The target is endoribonuclease L-PSP.

Target sequence: MQPIHSALAPAAIGTYSQAVRCGDIVYLSGQIPLDPQTMQLCSDEIRLQINQVFDNLDAVCKAAGGSLANLVKLTVYLVDLNHFPLVNEAMTRYFDEPYPARAAIGVSALPRGAQVEIDGVMVLPASVQG

Starting binder sequence: SKASERDLEEIVDRVYRLFEEEGGKNYAPMRRILRAAAHKYPDLKALFQDENDPVFELFERLREIRERKGPGAGAEEAKRLIREVLLEAARKN

Folding the sequences together gives this model.
Amino acid sequence: MQPIHSALAPAAIGTYSQAVRCGDIVYLSGQIPLDPQTMQLCSDEIRLQINQVFDNLDAVCKAAGGSLANLVKLTVYLVDLNHFPLVNEAMTRYFDEPYPARAAIGVSALPRGAQVEIDGVMVLPASVQG
Amino acid sequence: SKASERDLEEIVDRVYRLFEEEGGKNYAPMRRILRAAAHKYPDLKALFQDENDPVFELFERLREIRERKGPGAGAEEAKRLIREVLLEAARKN
Repeated sequence: MQPIHSALAPAAIGTYSQAVRCGDIVYLSGQIPLDPQTMQLCSDEIRLQINQVFDNLDAVCKAAGGSLANLVKLTVYLVDLNHFPLVNEAMTRYFDEPYPARAAIGVSALPRGAQVEIDGVMVLPASVQG
Repeated sequence: SKASERDLEEIVDRVYRLFEEEGGKNYAPMRRILRAAAHKYPDLKALFQDENDPVFELFERLREIRERKGPGAGAEEAKRLIREVLLEAARKN
């Protein structure tokens, strides 16, 4: 199991890694919309929060030796499921077809008062060297 | 402190390069560069405080140039557009 770290994503503060690689599969920790430089929520506006989450995921994917295009599965956690269409809209800015598999789940709360959290799974070619 | 003309041109070149490296399909790298710039140069903070989301509008306009002219062929038009957006943000503080 190889831990993955990016200085361009929020630092892992606690008992977790930003991502871990096992063979060809990378498991990404859930990202909330923290600005990696301030370690504070980037905004209270949901659209900006969604963008920051994908920015953070991209940074971790790059550190793993791939990109967002290598994500095969995402799980979207929302305090308000009425925001799910905004996630769809944002994904057109971060992904091209085919889109990753996805679930969306309503939750009562997220860390730091975040309105959105997203985790994911990457599959990388066996020849990728980190 | 305020971004100089040289600072702005460096940002313009980096944004365009990252946009093209991503094939015009991944918003994250240009947002990351612009957010870093907004942290370093307070006069660029408007890029991320404007409700109309000028960074997203810029991204879509860059995609339109790329679709019309092909990869790389619209570099001067694209850089002019990026510069325009940065200058407008700087005027708004």

All structures here are computed, and the effects on binding are estimates that have not been tested in an experiment.

## Mutant 1: His39→Gln

Swapping His39→Gln in the starting binder leaves predicted binding about the same. On binder helix 2, the histidine rests against the target's Asp35 and Gln37 and hydrogen-bonds to both. Glutamine keeps the bond to Asp35 and the packing against Gln37, which apparently suffices. The starting sequence remains the working design, the base for further swaps.

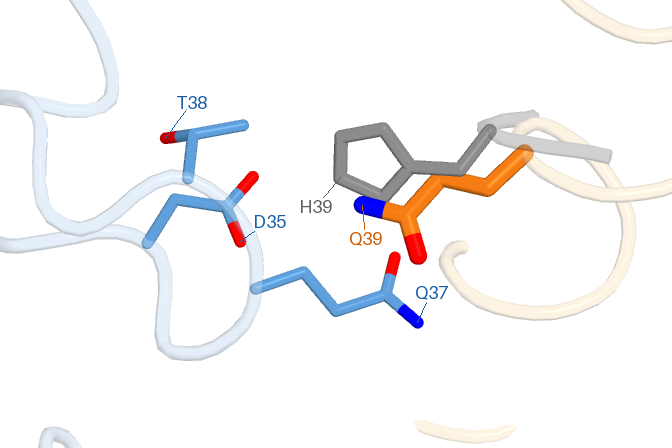
Binder His39→Gln, with the old side chain in gray, the new one in orange, and target Asp35, Gln37 and Thr38 in blue. The close-ups each come from a single predicted structure, whose polar contacts are dashed; the text goes by what most predictions agree on, which may be fewer bonds.

## Mutant 2: Arg32→Asp

With Arg32→Asp, predicted affinity falls sharply. This helix 2 arginine lies against target Leu8 and Ala59, hydrogen-bonds to the backbone of Asp55 and forms a salt bridge with Asp58. The mutant cannot be placed reliably on the target, but repulsion from those aspartates is a plausible cause.

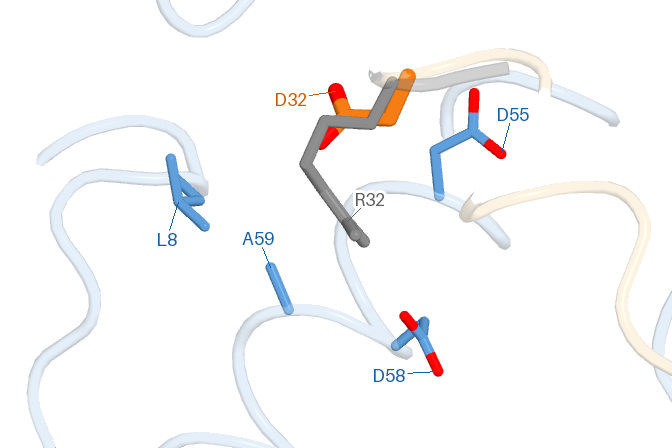
Binder Arg32→Asp, overlaid on the earlier pose, with target Leu8, Asp55, Asp58 and Ala59.

## Mutant 3: Arg32→Trp + Asp53→Leu + Phe59→Gly

The combination Arg32→Trp + Asp53→Leu + Phe59→Gly is predicted to bind far worse, and it gives no dependable bound structure. The binder acquires a bulky ring on helix 2, loses a loop charge near target Asn51, and gives up a helix 4 ring that leans on target Arg93. Glycine also tends to loosen helices. Any of these could contribute.

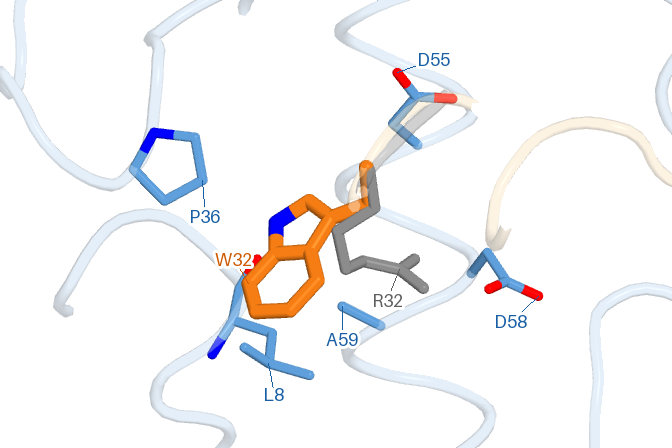
Binder Arg32→Trp, overlaid on the earlier pose, with target Leu8, Pro36, Asp55, Asp58 and Ala59.

## Mutant 4: Ala28→Ser

Ala28→Ser makes little difference to predicted affinity. The helix 2 alanine nestles against target Asp55, Asp58 and Tyr94, whereas serine hydrogen-bonds to the Tyr94 backbone. The binder shifts, gaining packing through Arg31, Arg32 and Arg35 but losing contacts at Glu22, Lys25 and Asn26. The changes seem to cancel, and alanine stays.

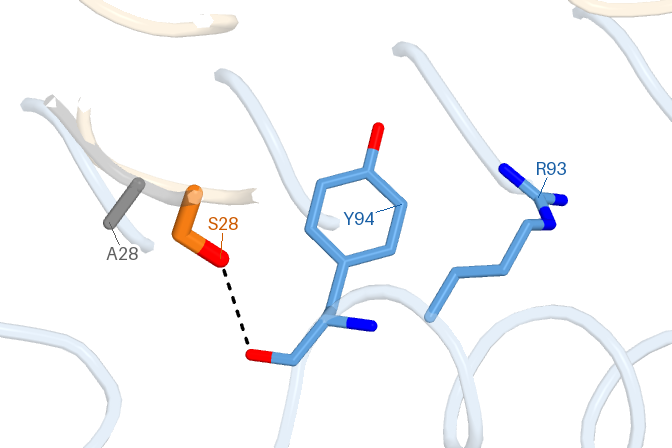
Binder Ala28→Ser near target Arg93 and Tyr94, with the old binder overlaid on the new pose.

## Mutant 5: Asn26→Asp

After Asn26→Asp, the modelled interaction gets much weaker. The asparagine, in the loop before binder helix 2, hydrogen-bonds to target Asp58. Aspartate has nearly the same shape but replaces a hydrogen-bond donor with a negative charge. That probably suits Asp58 poorly, although the mutant's placement is too uncertain to confirm it.

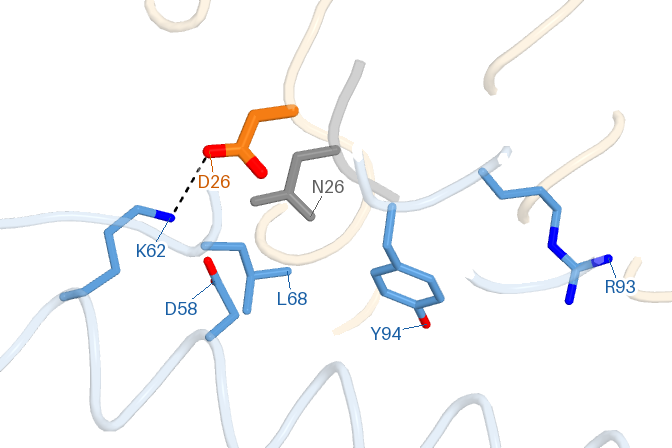
Binder Asn26→Asp with target Asp58, Lys62, Leu68, Arg93 and Tyr94.

## Mutant 6: Phe56→Glu

Phe56→Glu sends predicted affinity steeply down. The ring on binder helix 4 lies against target Arg93. Glutamate could in principle pair with that arginine, yet no convincing complex emerges, suggesting that this spot needs nonpolar surface more than an opposite charge.

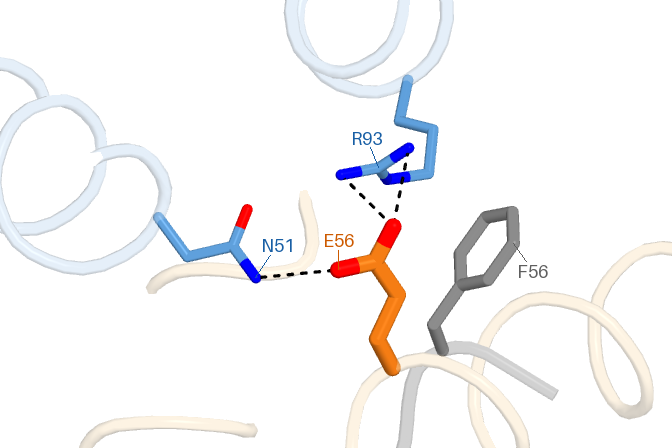
Binder Phe56→Glu beside target Asn51 and Arg93.

## Mutant 7: Arg32→Lys

For Arg32→Lys, predicted binding is far weaker. Lysine preserves the positive charge that the binder presents to target Asp58, so charge alone does not make a residue fit here. With no trustworthy pose for the mutant, the contacts cannot explain the size of the drop.

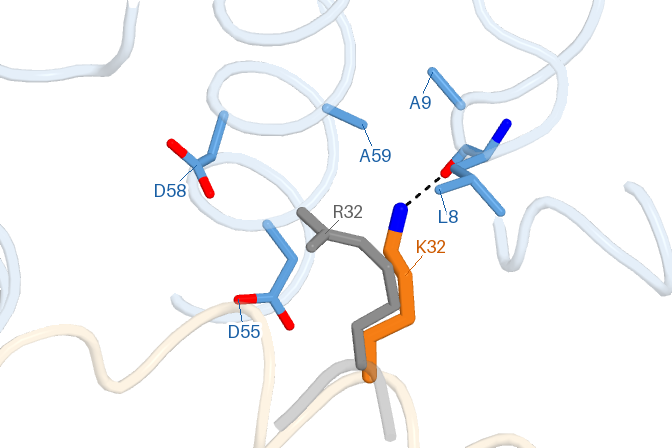
Binder Arg32→Lys with target Leu8, Ala9, Asp55, Asp58 and Ala59.

## Mutant 8: Arg63→Tyr

The Arg63→Tyr mutant is predicted to bind worse. On binder helix 4, arginine only grazes target Thr92, while tyrosine settles against target Arg93. Binder Glu51, Asp53 and Glu60 gain contacts, but binder Phe59 loses touch with Arg93. The rings may compete for that side chain, though the contacts offer no clear explanation.

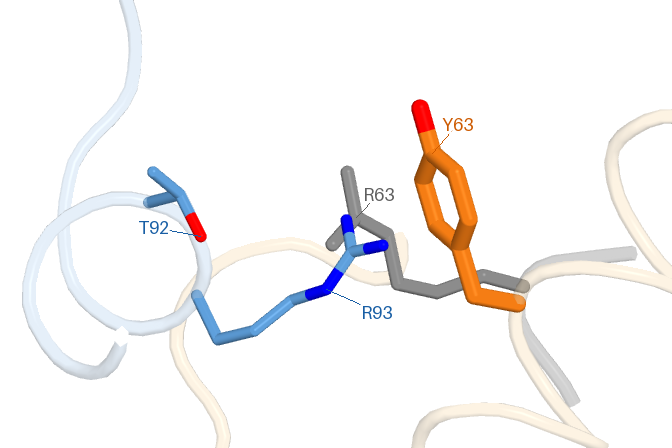
Binder Arg63→Tyr beside target Thr92 and Arg93.

## Mutant 9: Tyr27→Ala

With Tyr27→Ala, predicted affinity rises sharply. At the start of binder helix 2, tyrosine touches target Arg93 and Tyr94. Alanine gives up Tyr94 but keeps both the packing and the backbone-to-backbone hydrogen bond with Arg93.

Elsewhere, binder Asp53 gains a hydrogen bond to target Asn51, and binder Glu51 meets target Glu45 despite their like charges. Removing the large ring may let the binder seat more comfortably. This mutant becomes the working design.

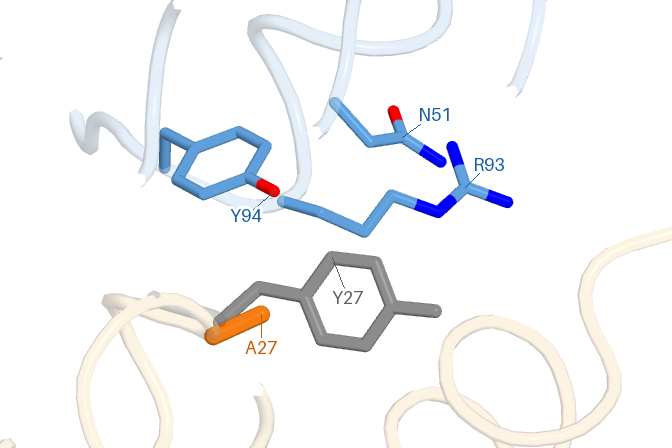
Binder Tyr27→Ala with target Asn51, Arg93 and Tyr94.

## Mutant 10: Glu60→Asp

Glu60→Asp makes the modelled interaction stronger. The glutamate on binder helix 4 lies along target Arg93 and forms a salt bridge with it, and aspartate retains just the bridge. A shorter, less flexible side chain may make that pairing at a lower cost in lost motion. Asp60 joins Ala27 in the working design.

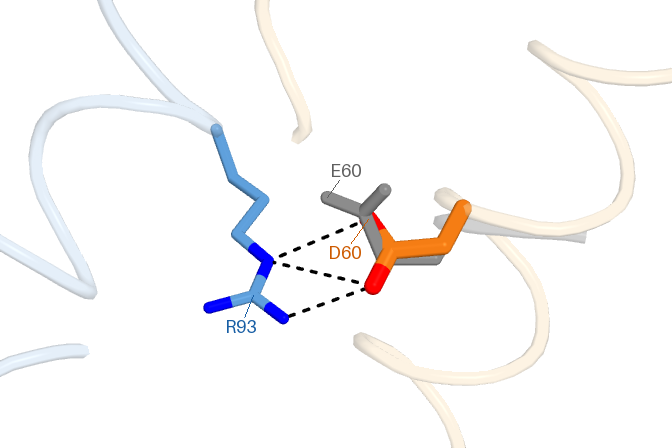
Binder Glu60→Asp beside target Arg93.

## Mutant 11: Asn26→Ser + His39→Lys + Asp60→Glu

Together, Asn26→Ser + His39→Lys + Asp60→Glu weaken predicted binding greatly and leave the bound arrangement unresolved. The last swap undoes the previous gain, while the others alter the binder's hydrogen-bond partners for target Asp58 and Asp35. Serine may be too short to reach Asp58, but its share of the loss is unknown.

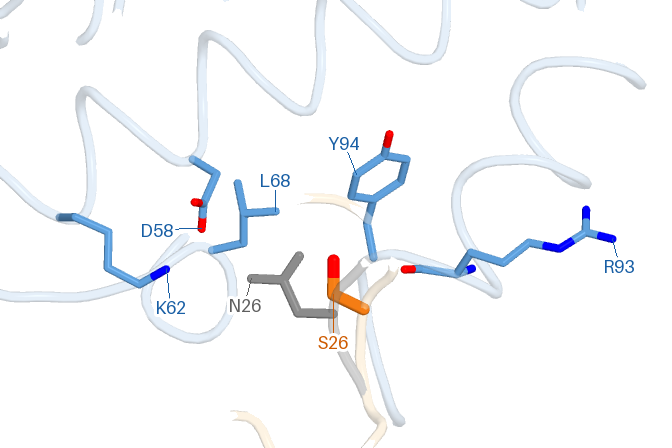
Binder Asn26→Ser, overlaid on the earlier pose, with target Asp58, Lys62, Leu68, Arg93 and Tyr94.

## Mutant 12: Arg31→Lys

Arg31→Lys is predicted to bind much worse. From binder helix 2, arginine forms a salt bridge with target Asp55, touches Asn51 and hydrogen-bonds to Tyr94. Lysine holds on to Asp55 alone, and binder Arg35 also loses its packing against target Gln52. Arginine's broad, branched tip seems to link neighbours that a single amine cannot span.

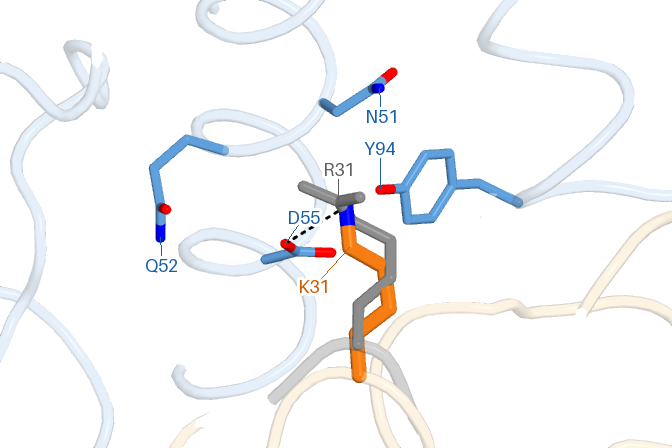
Binder Arg31→Lys with target Asn51, Gln52, Asp55 and Tyr94.

## Mutant 13: Phe48→Met

After Phe48→Met, predicted affinity is essentially unchanged. Either side chain on binder helix 3 only brushes target Leu48, so little appears to be at stake. Binder Arg35 moves its salt bridge from target Asp35 to Asp55, with no evident benefit. The swap is not kept.

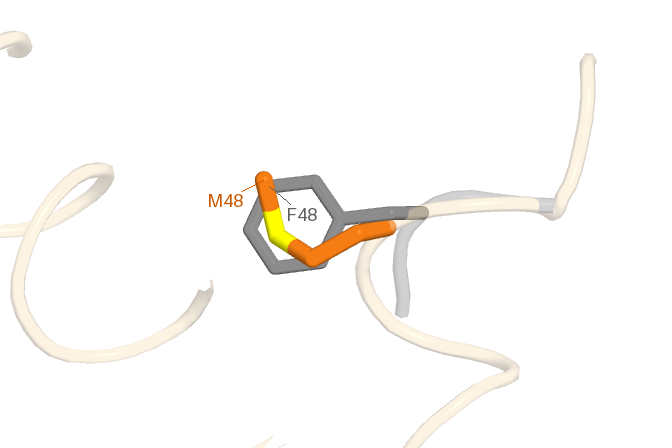
Binder Phe48→Met, with no target residue near enough to be drawn.

## Mutant 14: Asn26→Val + Ala28→His + Arg32→Met

With Asn26→Val + Ala28→His + Arg32→Met, the modelled interaction gets far weaker. Each new side chain finds target surface: valine along Tyr94, Phe95 and Asp96, histidine in a hydrogen bond with Lys62, and methionine around Leu8 and Ala59. However, target Asp58 loses its hydrogen bond and salt bridge, and binder Glu22 parts from target Lys62. The added packing apparently fails to compensate, though no single swap can be blamed.

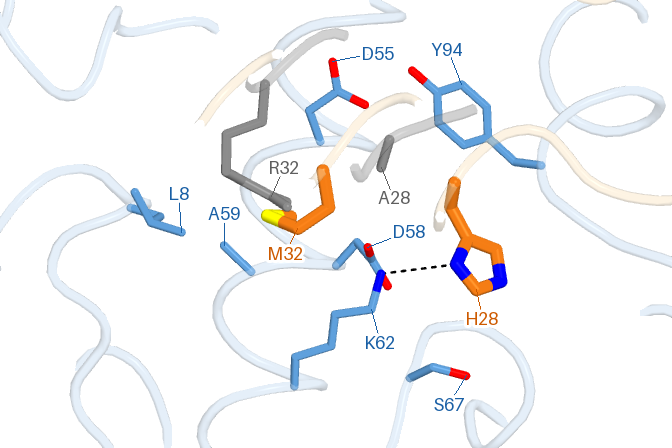
Binder Ala28→His + Arg32→Met with target Leu8, Asp55, Asp58, Ala59, Lys62, Ser67 and Tyr94.

## Mutant 15: Leu18→Ala + Glu51→Asp + Phe56→Met

With Leu18→Ala + Glu51→Asp + Phe56→Met, predicted binding is stronger. Binder position 18, on helix 1, has no lasting target contact before or after, and the loop acid at 51 stays against target Glu45. Methionine preserves the packing that Phe56 makes in the working design with target Asn51, Arg93 and Tyr94, dropping only Ala90.

Binder Ala27 now reaches target Tyr94, perhaps because a flexible methionine lets the surfaces adjust. The contacts do not reveal which swap helps, and all three enter the working design.

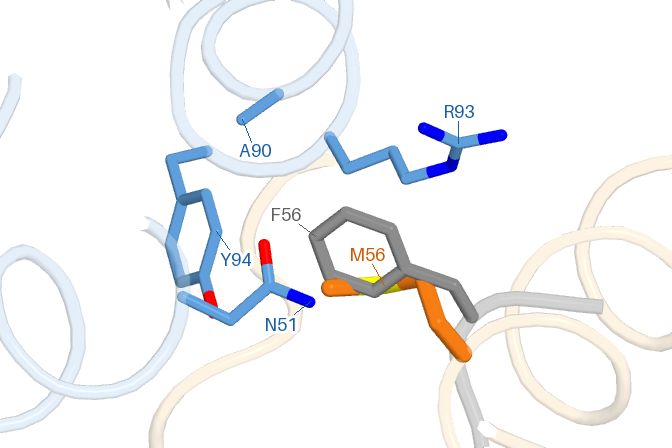
Binder Phe56→Met with target Asn51, Ala90, Arg93 and Tyr94.

## Mutant 16: Asn26→Tyr + Pro29→Asn + Asp51→His

Asn26→Tyr + Pro29→Asn + Asp51→His brings a large fall in predicted affinity. Binder Asn29 gains a hydrogen bond to target Lys62, and histidine removes the like-charge pairing with target Glu45. Tyrosine, however, trades the bond to target Asp58 for packing along Tyr94, Phe95 and Asp96, while binder Lys25 and Ala28 lose some packing. Replacing Asn26 is again a suspect, but the effects cannot be separated.

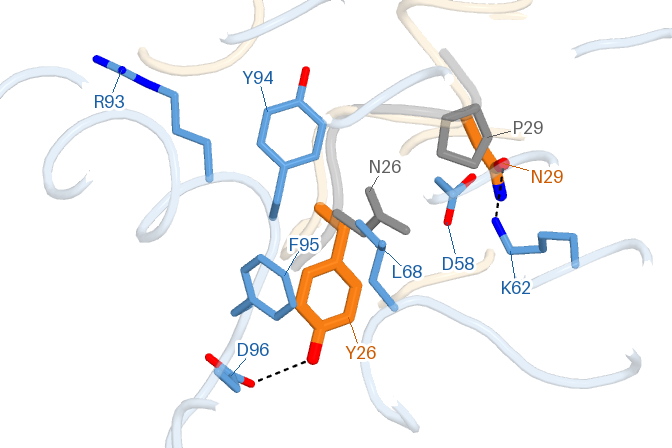
Binder Asn26→Tyr + Pro29→Asn with target Asp58, Lys62, Leu68 and Arg93 through Asp96.

## Mutant 17: Glu22→Arg

The charge reversal Glu22→Arg is predicted to bind worse. Glutamate on binder helix 1 forms a salt bridge with target Lys62, whereas arginine merely skims target Ser67. Losing the attraction to that lysine is the simplest explanation.

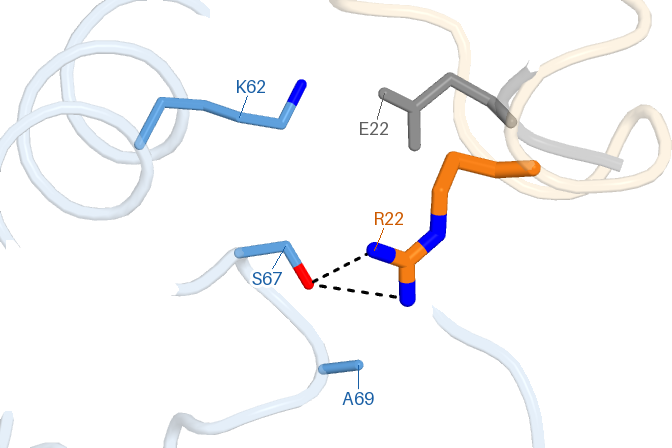
Binder Glu22→Arg with target Lys62, Ser67 and Ala69.

## Mutant 18: Arg32→Val

With Arg32→Val, predicted binding holds roughly steady. Valine touches only target Leu8, giving up the contacts with Asp55, Asp58 and Ala59, so arginine's polar bonds look dispensable in this design. Compact nonpolar packing may serve where aspartate and lysine did not, although those swaps were made in the starting binder. The working design keeps arginine.

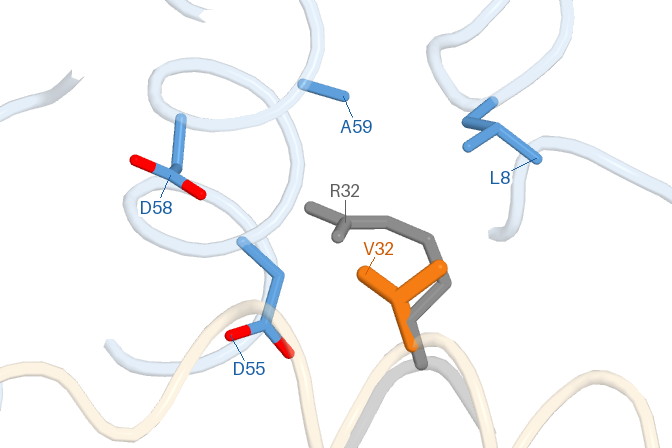
Binder Arg32→Val with target Leu8, Asp55, Asp58 and Ala59.

## Mutant 19: Lys25→His

Lys25→His leaves the modelled interaction about as strong as before. Either residue in this binder loop rests against target Asp96, but only lysine forms a salt bridge. That bridge seems to add little, as is common for charge pairs exposed to water. The swap is not carried forward.

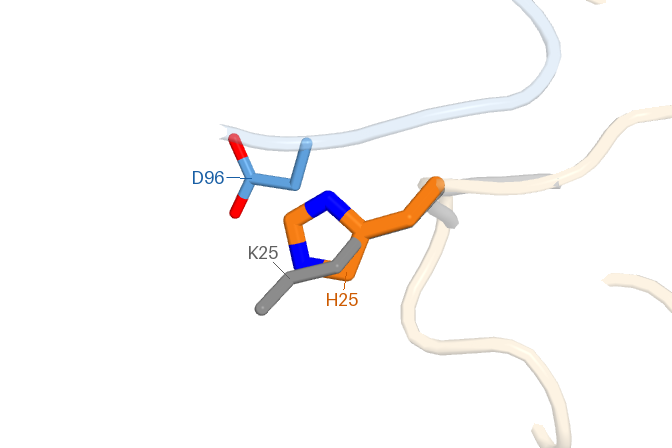
Binder Lys25→His beside target Asp96.

## What this target wants from a binder

The best design overall is mutant 15, which differs from the start by Leu18→Ala + Tyr27→Ala + Glu51→Asp + Phe56→Met + Glu60→Asp. Its predicted binding is far stronger, and its interface is modelled with confidence.

Final binder sequence: SKASERDLEEIVDRVYRAFEEEGGKNAAPMRRILRAAAHKYPDLKALFQDDNDPVMELFDRLREIRERKGPGAGAEEAKRLIREVLLEAARKN

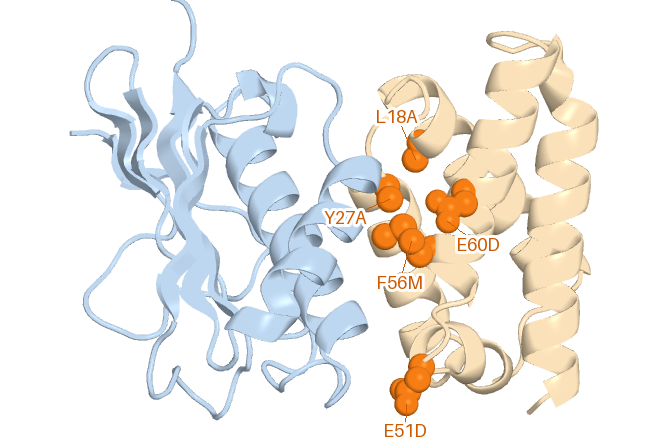
The final complex, with the target in pale blue, the binder in pale orange and side chains that differ from the start as orange spheres.

The predictions favor precise hydrogen-bond donors facing the target's acidic Asp55 and Asp58. On the binder, that means arginine at 31, where lysine falls well short, and asparagine at 26. Every mutant lacking Asn26 fares far worse, though only the aspartate swap tests it alone. Nearby, a small alanine is preferred at binder position 27, alanine or serine fits at 28, and an acid at 22 complements target Lys62.

Around target Arg93, the models favor a nonpolar side chain at binder position 56, either methionine or phenylalanine, and a short acid at 60. Binder Phe59 packs alongside, and Arg63 hydrogen-bonds to the backbone of target Thr92 in the final complex. There is more freedom elsewhere on the binder, which tolerates histidine at 25, glutamine at 39, methionine at 48 and, in the final design, valine at 32.

The predictions argue against acids at binder positions 26, 32 and 56, lysine at 31 or 32, arginine at 22 and tyrosine at 27 or 63. They also discourage adding bulk just to touch more of the target, since a smaller side chain can give the stronger modelled interaction.